# Reading an antibody interface with a MafI family immunity protein

The target is a MafI family immunity protein from Bacillales: MNLNILLKEIVRNITNLPLKDEKDILEFIEHEEWGLALETICSVIEQEDITIDKDIFSKIEEAGIYMEMDKSLWEGISKQIR

The starting antibody Fv, numbered sequentially along each chain, is: VH: QITLKESGPTLVKPTQTLTLTCTVSGFSLTDGNVHWIRQPPGKALEWLGVILSNDVKYYNAAFMSRLTITKDNSKNQVVLTMNNMDPVDTATYYCARILPGKQSFAYWGQGTLVTVSS VL: DIQMTQSPSSLSASVGDRVTITCKASQDISRALAWYQQKPGKAPKLLIYDASKLHTGVPDRFSGSGYGTDFTFTISSLQPEDIATYFCQQVLDLNPTFGQGTKLEIK

Computed backbone of the complex, before any changes:
Amino acid sequence: MNLNILLKEIVRNITNLPLKDEKDILEFIEHEEWGLALETICSVIEQEDITIDKDIFSKIEEAGIYMEMDKSLWEGISKQIR
Amino acid sequence: QITLKESGPTLVKPTQTLTLTCTVSGFSLTDGNVHWIRQPPGKALEWLGVILSNDVKYYNAAFMSRLTITKDNSKNQVVLTMNNMDPVDTATYYCARILPGKQSFAYWGQGTLVTVSS
Amino acid sequence: DIQMTQSPSSLSASVGDRVTITCKASQDISRALAWYQQKPGKAPKLLIYDASKLHTGVPDRFSGSGYGTDFTFTISSLQPEDIATYFCQQVLDLNPTFGQGTKLEIK
């Protein structure tokens, strides 16, 4: 798994992602701050009430499991799946 | 306190199958991943593969034809199986865990030396 | 695969010396690089992650720098307990690869 590719693909496929947040997340990915990138992705989705599809949620979950991050990070946004 | 410990045979004959067990404590195998890494004597470490908490597996392409990683969550055990052993597979075998969010290996077992010879 | 090449392969220095080891990646890995210490018969110990960040409990005489393809590991004042093999690892790819190591000895 290449985390740069996976996280960029997640960001590219989130509709209505605020431009400032997108820029911040892409900058984190560019500097190999993958954990911080995923934390920000999940936080913005929840805070901005963004709807995501099942494929995007599955990619978020896969990235989180692979990086061994706390599953509470993405569990809350499962209610926002179309 | 996270610990990992490798166990299994220390001597294997050519063509035989190696089976090694990694016993973990301080975390659940439903919440954490376990990597296998080996080191031939005097040589660089080689990553073999990983089993994720959700049972997804990734293998180094160089070994994937003869390598299997499985686990038993209730026993806190991860099992490495490697078929058709050859003297070049003589190495110290480690199980390991990453530093969350960083992909660097912060937690290592003590390692077990496996010698493949007649 | 991304190849990691270290230099020198072995090094001899005196207590108190500044020691420098280099690691070169075959392609741009940004700062996705770790450094490890390994003493004979022991598992590797993580010293530095993200090219320059000290892991918890690591003495500050150890440091790392670099970006892209060229990375440097430094011990500012060598101590007797620093006798070990040191090696780098790229962490950019799923198939992480390791440098061949630098064996450090005390004169």
């Amino acid at each position: 798994m290449n985390l740069n590719i996976l996280l960029k693909e997640i960001v590219r496929n989130i509709t209505n992602l605020p431009l400032k947040d997108e820029k911040d997340i892409l900058e984190f990915i560019e500097h190999e701050e993958w954990g911080l990138a995923l934390e920000t992705i999940c936080s913005v989705i929840e805070q901005e009430d963004i709807t995501i599809d099942k494929d995007i949620f599955s990619k978020i979950e896969e990235a989180g499991i692979y990086m061994e991050m706390d599953k509470s990070l993405w569990e809350g946004i499962s209610k926002q799946i179309r | 306190q996270i610990t990992l410990k490798e166990s299994g045979p220390t001597l294997v004959k050519p063509t035989q199958t190696l089976t090694l067990t990694c016993t973990v404590s301080g975390f659940s195998l439903t919440d954490g991943n376990v990597h296998w890494i080996r080191q031939p004597p005097g040589k660089a470490l080689e990553w073999l593969g990983v089993i994720l908490s959700n049972d997804v597996k990734y293998y180094n392409a160089a070994f994937m034809s003869r390598l299997t990683i499985t686990k038993d969550n209730s026993k806190n055990q991860v099992v490495l199986t490697m078929n058709n052993m050859d003297p070049v597979d003589t190495a110290t075998y480690y199980c390991a865990r990453i530093l969350p969010g960083k992909q660097s290996f912060a937690y290592w077992g003590q390692g077990t030396l496996v010698t493949v010879s007649s | 695969d991304i190849q990691m090449t270290q230099s020198p392969s072995s090094l001899s220095a005196s207590v108190g010396d500044r020691v420098t080891i280099t690691c070169k990646a075959s392609q741009d890995i940004s700062r996705a690089l770790a450094w490890y210490q390994q003493k004979p018969g022991k598992a590797p110990k993580l010293l530095i992650y993200d090219a320059s960040k000290l892991h918890t409990g690591v003495p500050d005489r150890f440091s790392g720098s670099g970006y892209g393809t060229d990375f440097t590991f430094t011990i500012s004042s060598l101590q007797p307990e620093d006798i070990a093999t040191y090696f780098c690892q790229q962490v950019l790819d799923l198939n992480p690869t390791f440098g061949q190591g630098t064996k450090l000895e005390i004169k």

Every structure and effect described here comes from a computational prediction, with nothing measured.

## VH Asn33 and VL Ala32

The VH N33D candidate's predicted affinity is lower than that of the starting design, our incumbent. VH Asn33, in CDR-H1, hydrogen bonds to the backbone of target Ile65 and Tyr66. Aspartate loses both bonds and puts a negative charge beside target Glu68. The two side chains have nearly the same shape, so the likely cost lies in trading a hydrogen bond donor for a repelling charge.

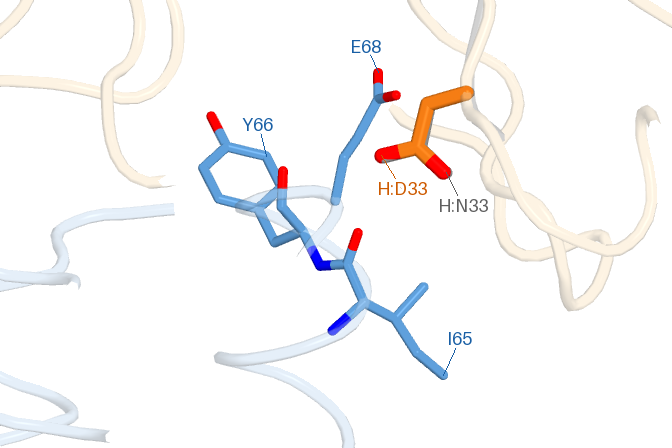
VH N33D near target Ile65, Tyr66 and Glu68, with the old side chain gray, the new one orange and target residues blue. Each close-up shows one of several predicted models, with close polar atoms joined by dashes; only those that persist from model to model count as bonds in the text.

The computed effect of VL A32S on binding, judged against the incumbent, is neutral. Alanine rests against target Glu32, while serine hydrogen bonds to it. Such bonds may only repay the cost of displacing water, and alanine stays.

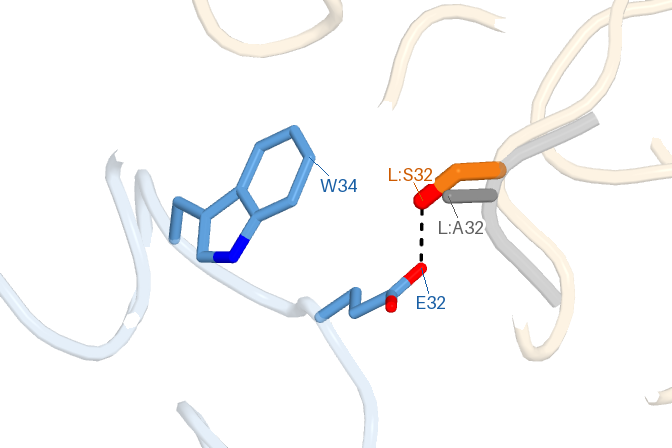
VL A32S beside target Glu32 and Trp34.

## VH Ile98 and VH Asn54

Next is VH I98Y, which is predicted to bind far more weakly than the incumbent. VH Ile98, in CDR-H3, fits against target Met67 and Glu68. With tyrosine, no reliable binding arrangement emerges. The ring may be too bulky, but there are no new contacts to confirm that.

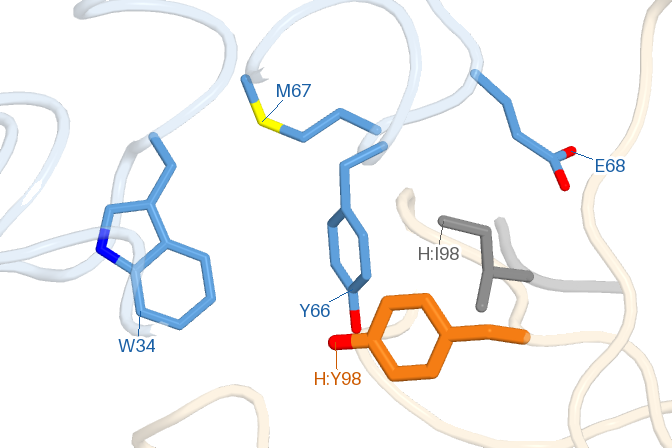
VH I98Y among target Trp34, Tyr66, Met67 and Glu68.

Carrying VH N54D, the Fv is expected to bind much like the incumbent. Both side chains lie against target Ile65, suggesting that this CDR-H2 contact tolerates a charge when shape is preserved. Asparagine remains.

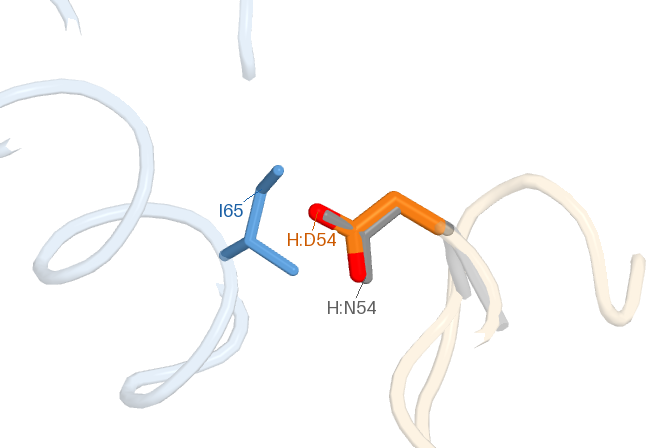
VH N54D beside target Ile65.

## Position 30 in CDR-L1 and position 101 in CDR-H3

If VL S30G is made, the incumbent is predicted to be outperformed. Serine hydrogen bonds to target Glu32, whereas glycine hardly reaches it. The contacts do not explain the gain, though glycine's backbone freedom might let the loop settle more comfortably. This candidate becomes the incumbent.

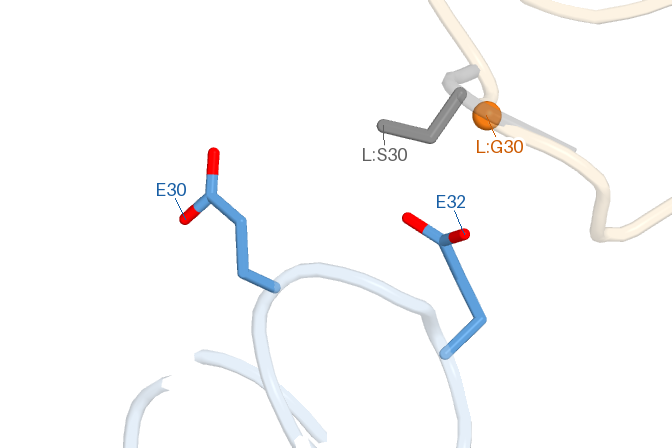
VL S30G near target Glu30 and Glu32.

The VH G101V candidate's modelled affinity is higher than the incumbent's. Valine keeps the main-chain hydrogen bond with target Met67 and adds packing against target Met69. Covering that nonpolar side chain plausibly outweighs the loss of contact between VH Leu52 and target Tyr66. The mutation is carried forward with VL S30G.

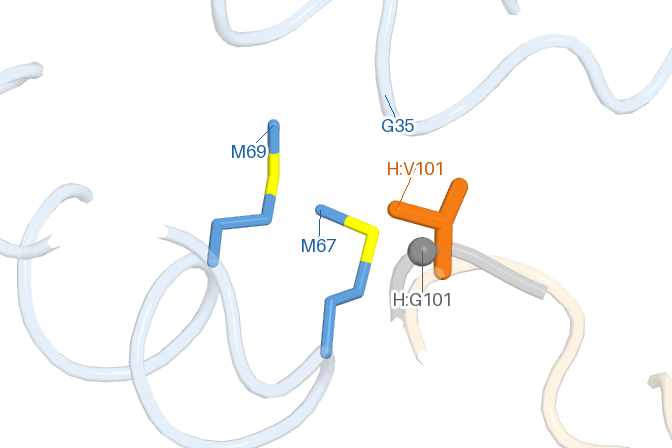
VH G101V beside target Gly35, Met67 and Met69.

## CDR-H1 and CDR-L1

The predicted effect of VH N33R on binding is a large reduction. Arginine retains the bond to the backbone of target Tyr66 but loses the one to Ile65, and forms no salt bridge with Glu68. VH Arg97, VH Ile98 and VH Gln103 also lose packing against target Glu68, Met67 and Leu3, respectively. Together with the aspartate result, this suggests that the site suits a compact, neutral donor, and asparagine stays.

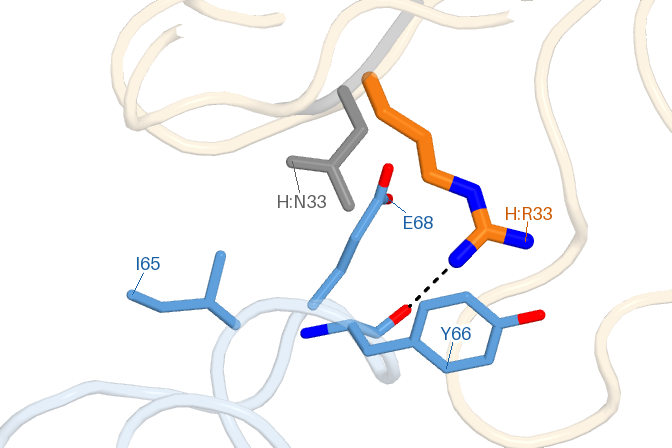
VH N33R near target Ile65, Tyr66 and Glu68.

Next comes VL G30K, which is computed to bind more weakly than the incumbent. Unlike glycine, lysine forms salt bridges with target Glu30 and Glu32. However, VL Arg31 loses its backbone bond and packing with target Glu32, and VL Ala32 parts from target Trp34. The new charge pairs seem to come at their neighbors' expense, so glycine is kept.

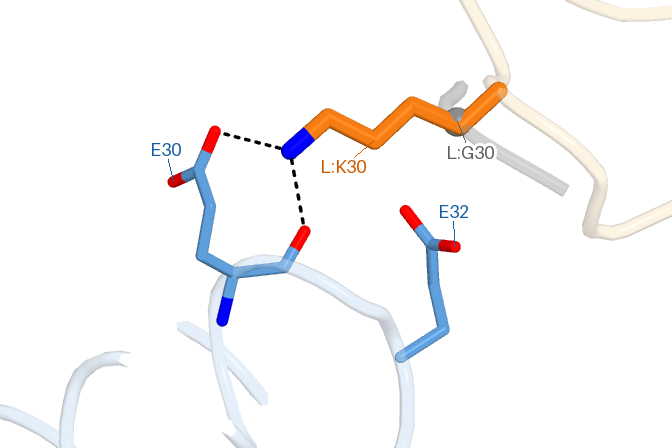
VL G30K beside target Glu30 and Glu32.

With VH T30L, the Fv is expected to bind about as well as the incumbent. Threonine and leucine both merely graze target Lys71, probably leaving a larger hydrophobic group little to bury. Threonine remains.

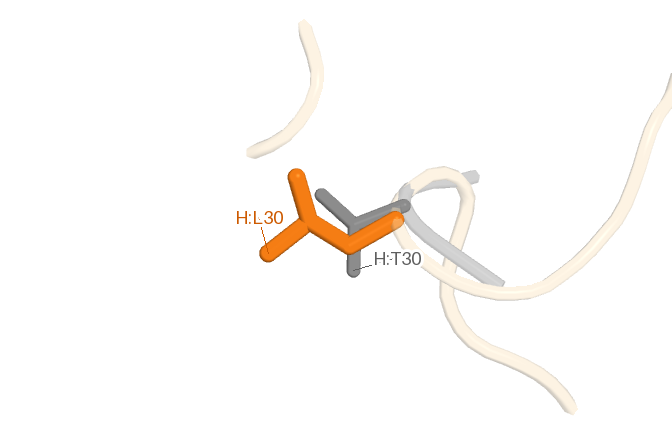
VH T30L, with no target residue close enough to draw.

Should VL R31E go ahead, the incumbent is predicted to remain the better binder. Arginine hydrogen bonds to the backbone of target His31 and Glu32 and forms a salt bridge with Glu33. Glutamate keeps only the bond from its own backbone to target Glu32, whose negative charge it now faces. VH Val101 also loses contact with target Met69. Repulsion and missing bonds are both plausible causes.

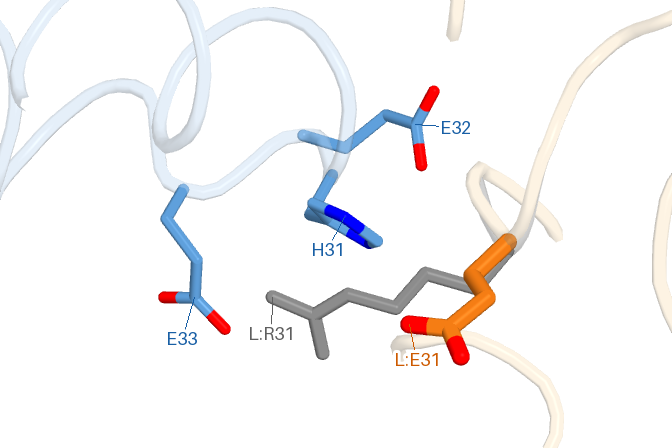
VL R31E near target His31, Glu32 and Glu33.

## Around target Trp34, Glu62 and Tyr66

For VH V101G + VH Q103N, predicted affinity is far lower than the incumbent's. Glycine gives up the packing on target Met69. VH Gln103 lies against target Leu3, Trp34 and Tyr66, which the shorter asparagine scarcely reaches. Target Glu33 also loses its salt bridge with VL Arg31 and ends up near the like charge of VL Asp50. Glycine has already ranked below valine at VH 101, but the asparagine's share cannot be separated. Neither mutation is kept.

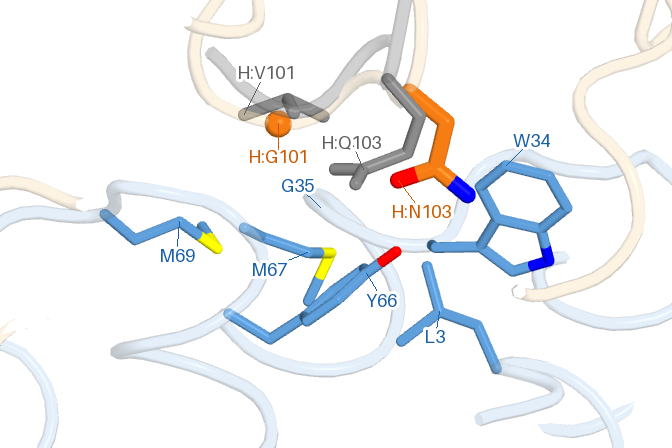
VH V101G + VH Q103N among target Leu3, Trp34, Gly35, Tyr66, Met67 and Met69.

The modelled effect of VH Y58N on binding is neutral. This CDR-H2 tyrosine touches target Met1 and hydrogen bonds to Glu62, while asparagine bonds to target Tyr66 instead. VH Leu52 gains contact with that tyrosine as VH Asn33 and VH Gln103 lose interactions with it, and VL Leu92 reaches target Asn2. The exchanges may roughly cancel, and VH Tyr58 stays.

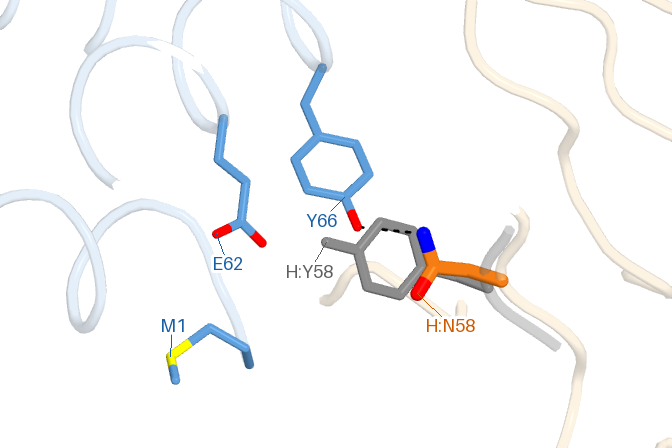
VH Y58N near target Met1, Glu62 and Tyr66.

Consider VH Q103V + VL N95P, a candidate predicted to bind more strongly than the incumbent. Valine keeps glutamine's contacts with target Trp34 and Tyr66 and exchanges Leu3 for Met67, placing a nonpolar group on a largely nonpolar patch. Neither residue at VL 95 makes a steady target contact, but proline may stiffen CDR-L3. Packing also appears between VL Val91 and target Trp34, VL Leu92 and target Asn2, and VL Arg31 and target His31. Both mutations enter the incumbent, and neither can be credited alone.

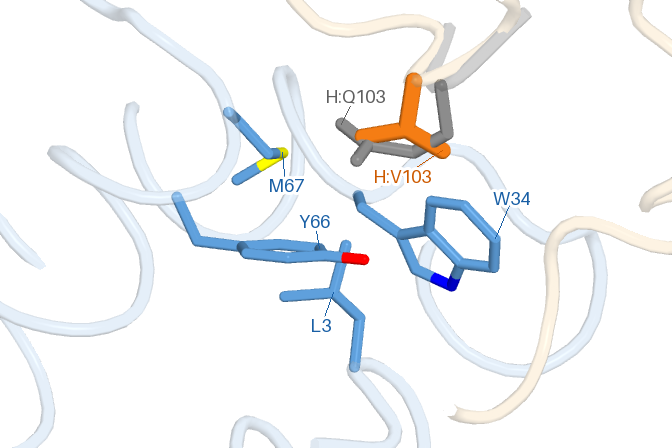
VH Q103V among target Leu3, Trp34, Tyr66 and Met67.

Carrying VH Y58K, the Fv is expected to be a far weaker binder than the incumbent. Lysine replaces the hydrogen bond to target Glu62 with a salt bridge and loses contact with Met1. Asparagine also lacks that contact and is tolerated in the earlier background, so losing the ring seems an insufficient explanation. Partly burying a charge may cost more than the bridge returns. Tyrosine is retained.

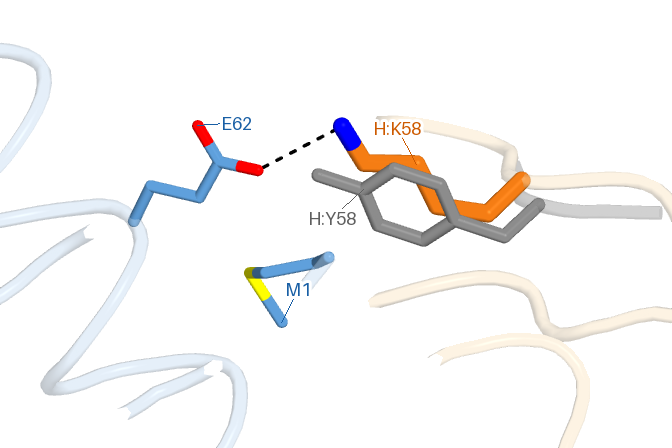
VH Y58K beside target Met1 and Glu62.

## Along the target from Ile65 to Lys71

If VH V101A + VL G30N is introduced, the incumbent is predicted to stay ahead. Alanine preserves the main-chain bond with target Met67 but no longer reaches Met69, and VH Val103 loses its packing against target Met67. VL Asn30 adds a hydrogen bond and packing with target Glu32. Either mutation could be responsible, since earlier candidates favor both valine at VH 101 and glycine at VL 30.

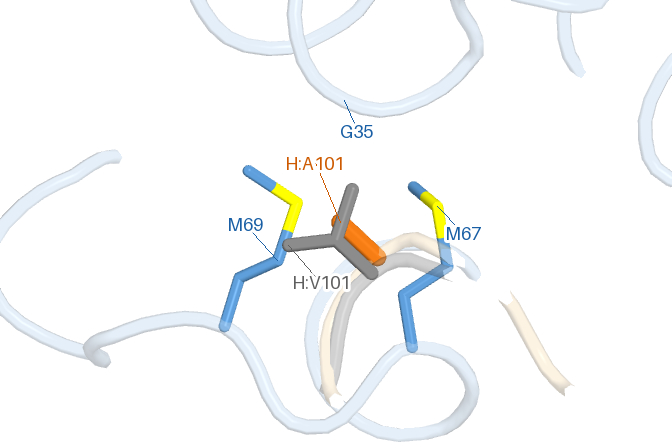
VH V101A near target Gly35, Met67 and Met69.

The VH R97Y candidate's computed affinity is far below the incumbent's. VH Arg97 lies against target Glu68 and forms a salt bridge with it. The tyrosine variant cannot be placed on the target with confidence, so the loss of that charge partner is only a likely cause. Arginine stays.

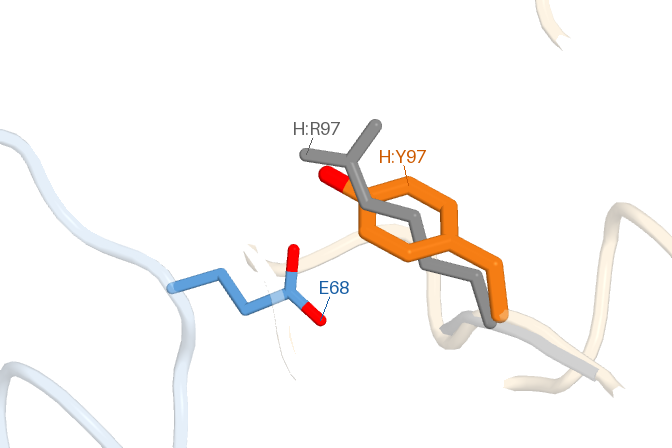
VH R97Y laid onto the earlier design's pose, beside target Glu68.

The predicted effect of VH N54Y + VH P100I on binding is a large reduction. In the incumbent, VH Asn54 touches target Ile65 and VH Pro100 touches target Glu68. The candidate yields no dependable complex. Tyrosine might crowd its site, or removing proline might reshape CDR-H3, but the two effects cannot be told apart. Both mutations are dropped.

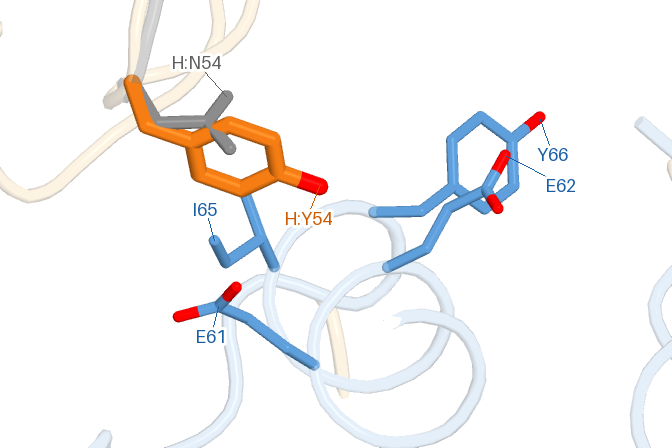
VH N54Y laid onto the earlier design's pose, near target Glu61, Glu62, Ile65 and Tyr66.

Carrying VH T30W, the Fv is expected to bind much as the incumbent does. VH Thr30 now makes a backbone hydrogen bond to target Lys71, while tryptophan has no consistent target contact. As with leucine, the result suggests a peripheral position, and threonine is kept.

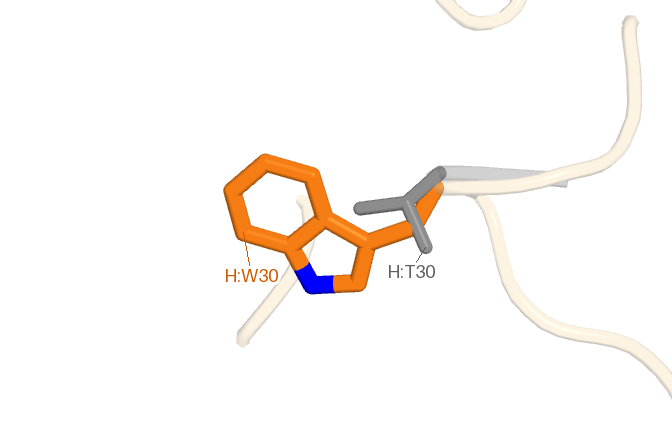
VH T30W, with no target residue near enough to show.

## The whole interface

The best design carries VH G101V + VH Q103V + VL S30G + VL N95P. Its interface is modelled with confidence, and it ranks far above the start in predicted binding.

Its sequence is: VH: QITLKESGPTLVKPTQTLTLTCTVSGFSLTDGNVHWIRQPPGKALEWLGVILSNDVKYYNAAFMSRLTITKDNSKNQVVLTMNNMDPVDTATYYCARILPVKVSFAYWGQGTLVTVSS VL: DIQMTQSPSSLSASVGDRVTITCKASQDIGRALAWYQQKPGKAPKLLIYDASKLHTGVPDRFSGSGYGTDFTFTISSLQPEDIATYFCQQVLDLPPTFGQGTKLEIK

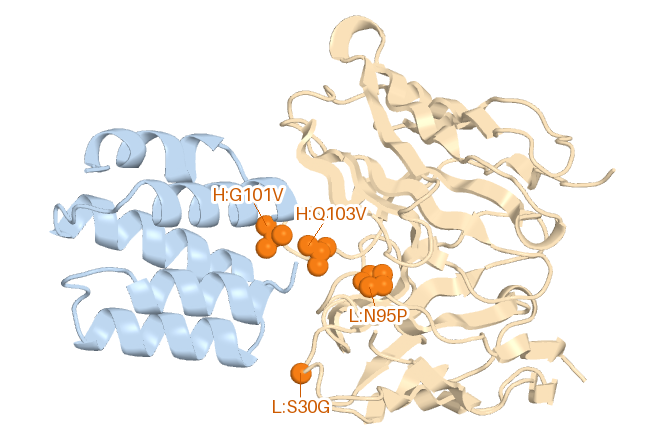
The final complex, with the target pale blue, the binder pale orange and side chains that differ from the start as orange spheres.

The predictions favor a binder that holds the target's Ile65 to Met69 stretch with closely fitted residues. That means a compact, neutral donor at VH Asn33, a positive partner for target Glu68 at VH Arg97, and branched nonpolar side chains at VH Ile98 and VH Val101. VH Val103 covers target Trp34, Tyr66 and Met67, and is favored as a pair with VL Pro95. Nearby, VL Val91, VL Leu92 and VL Leu94 cover target Trp34 and the amino terminus, while VH Lys102 pairs with target Glu33, although no candidate tests these four.

Beside the target's acidic Glu30 to Glu33 stretch, the predictions prefer glycine at VL 30 and arginine over glutamate at VL 31. VH 30 tolerates larger residues without benefit. They disfavor aspartate or arginine at VH 33, tyrosine at VH 97 or VH 98, and lysine at VH 58 or VL 30, even though each lysine forms a new salt bridge.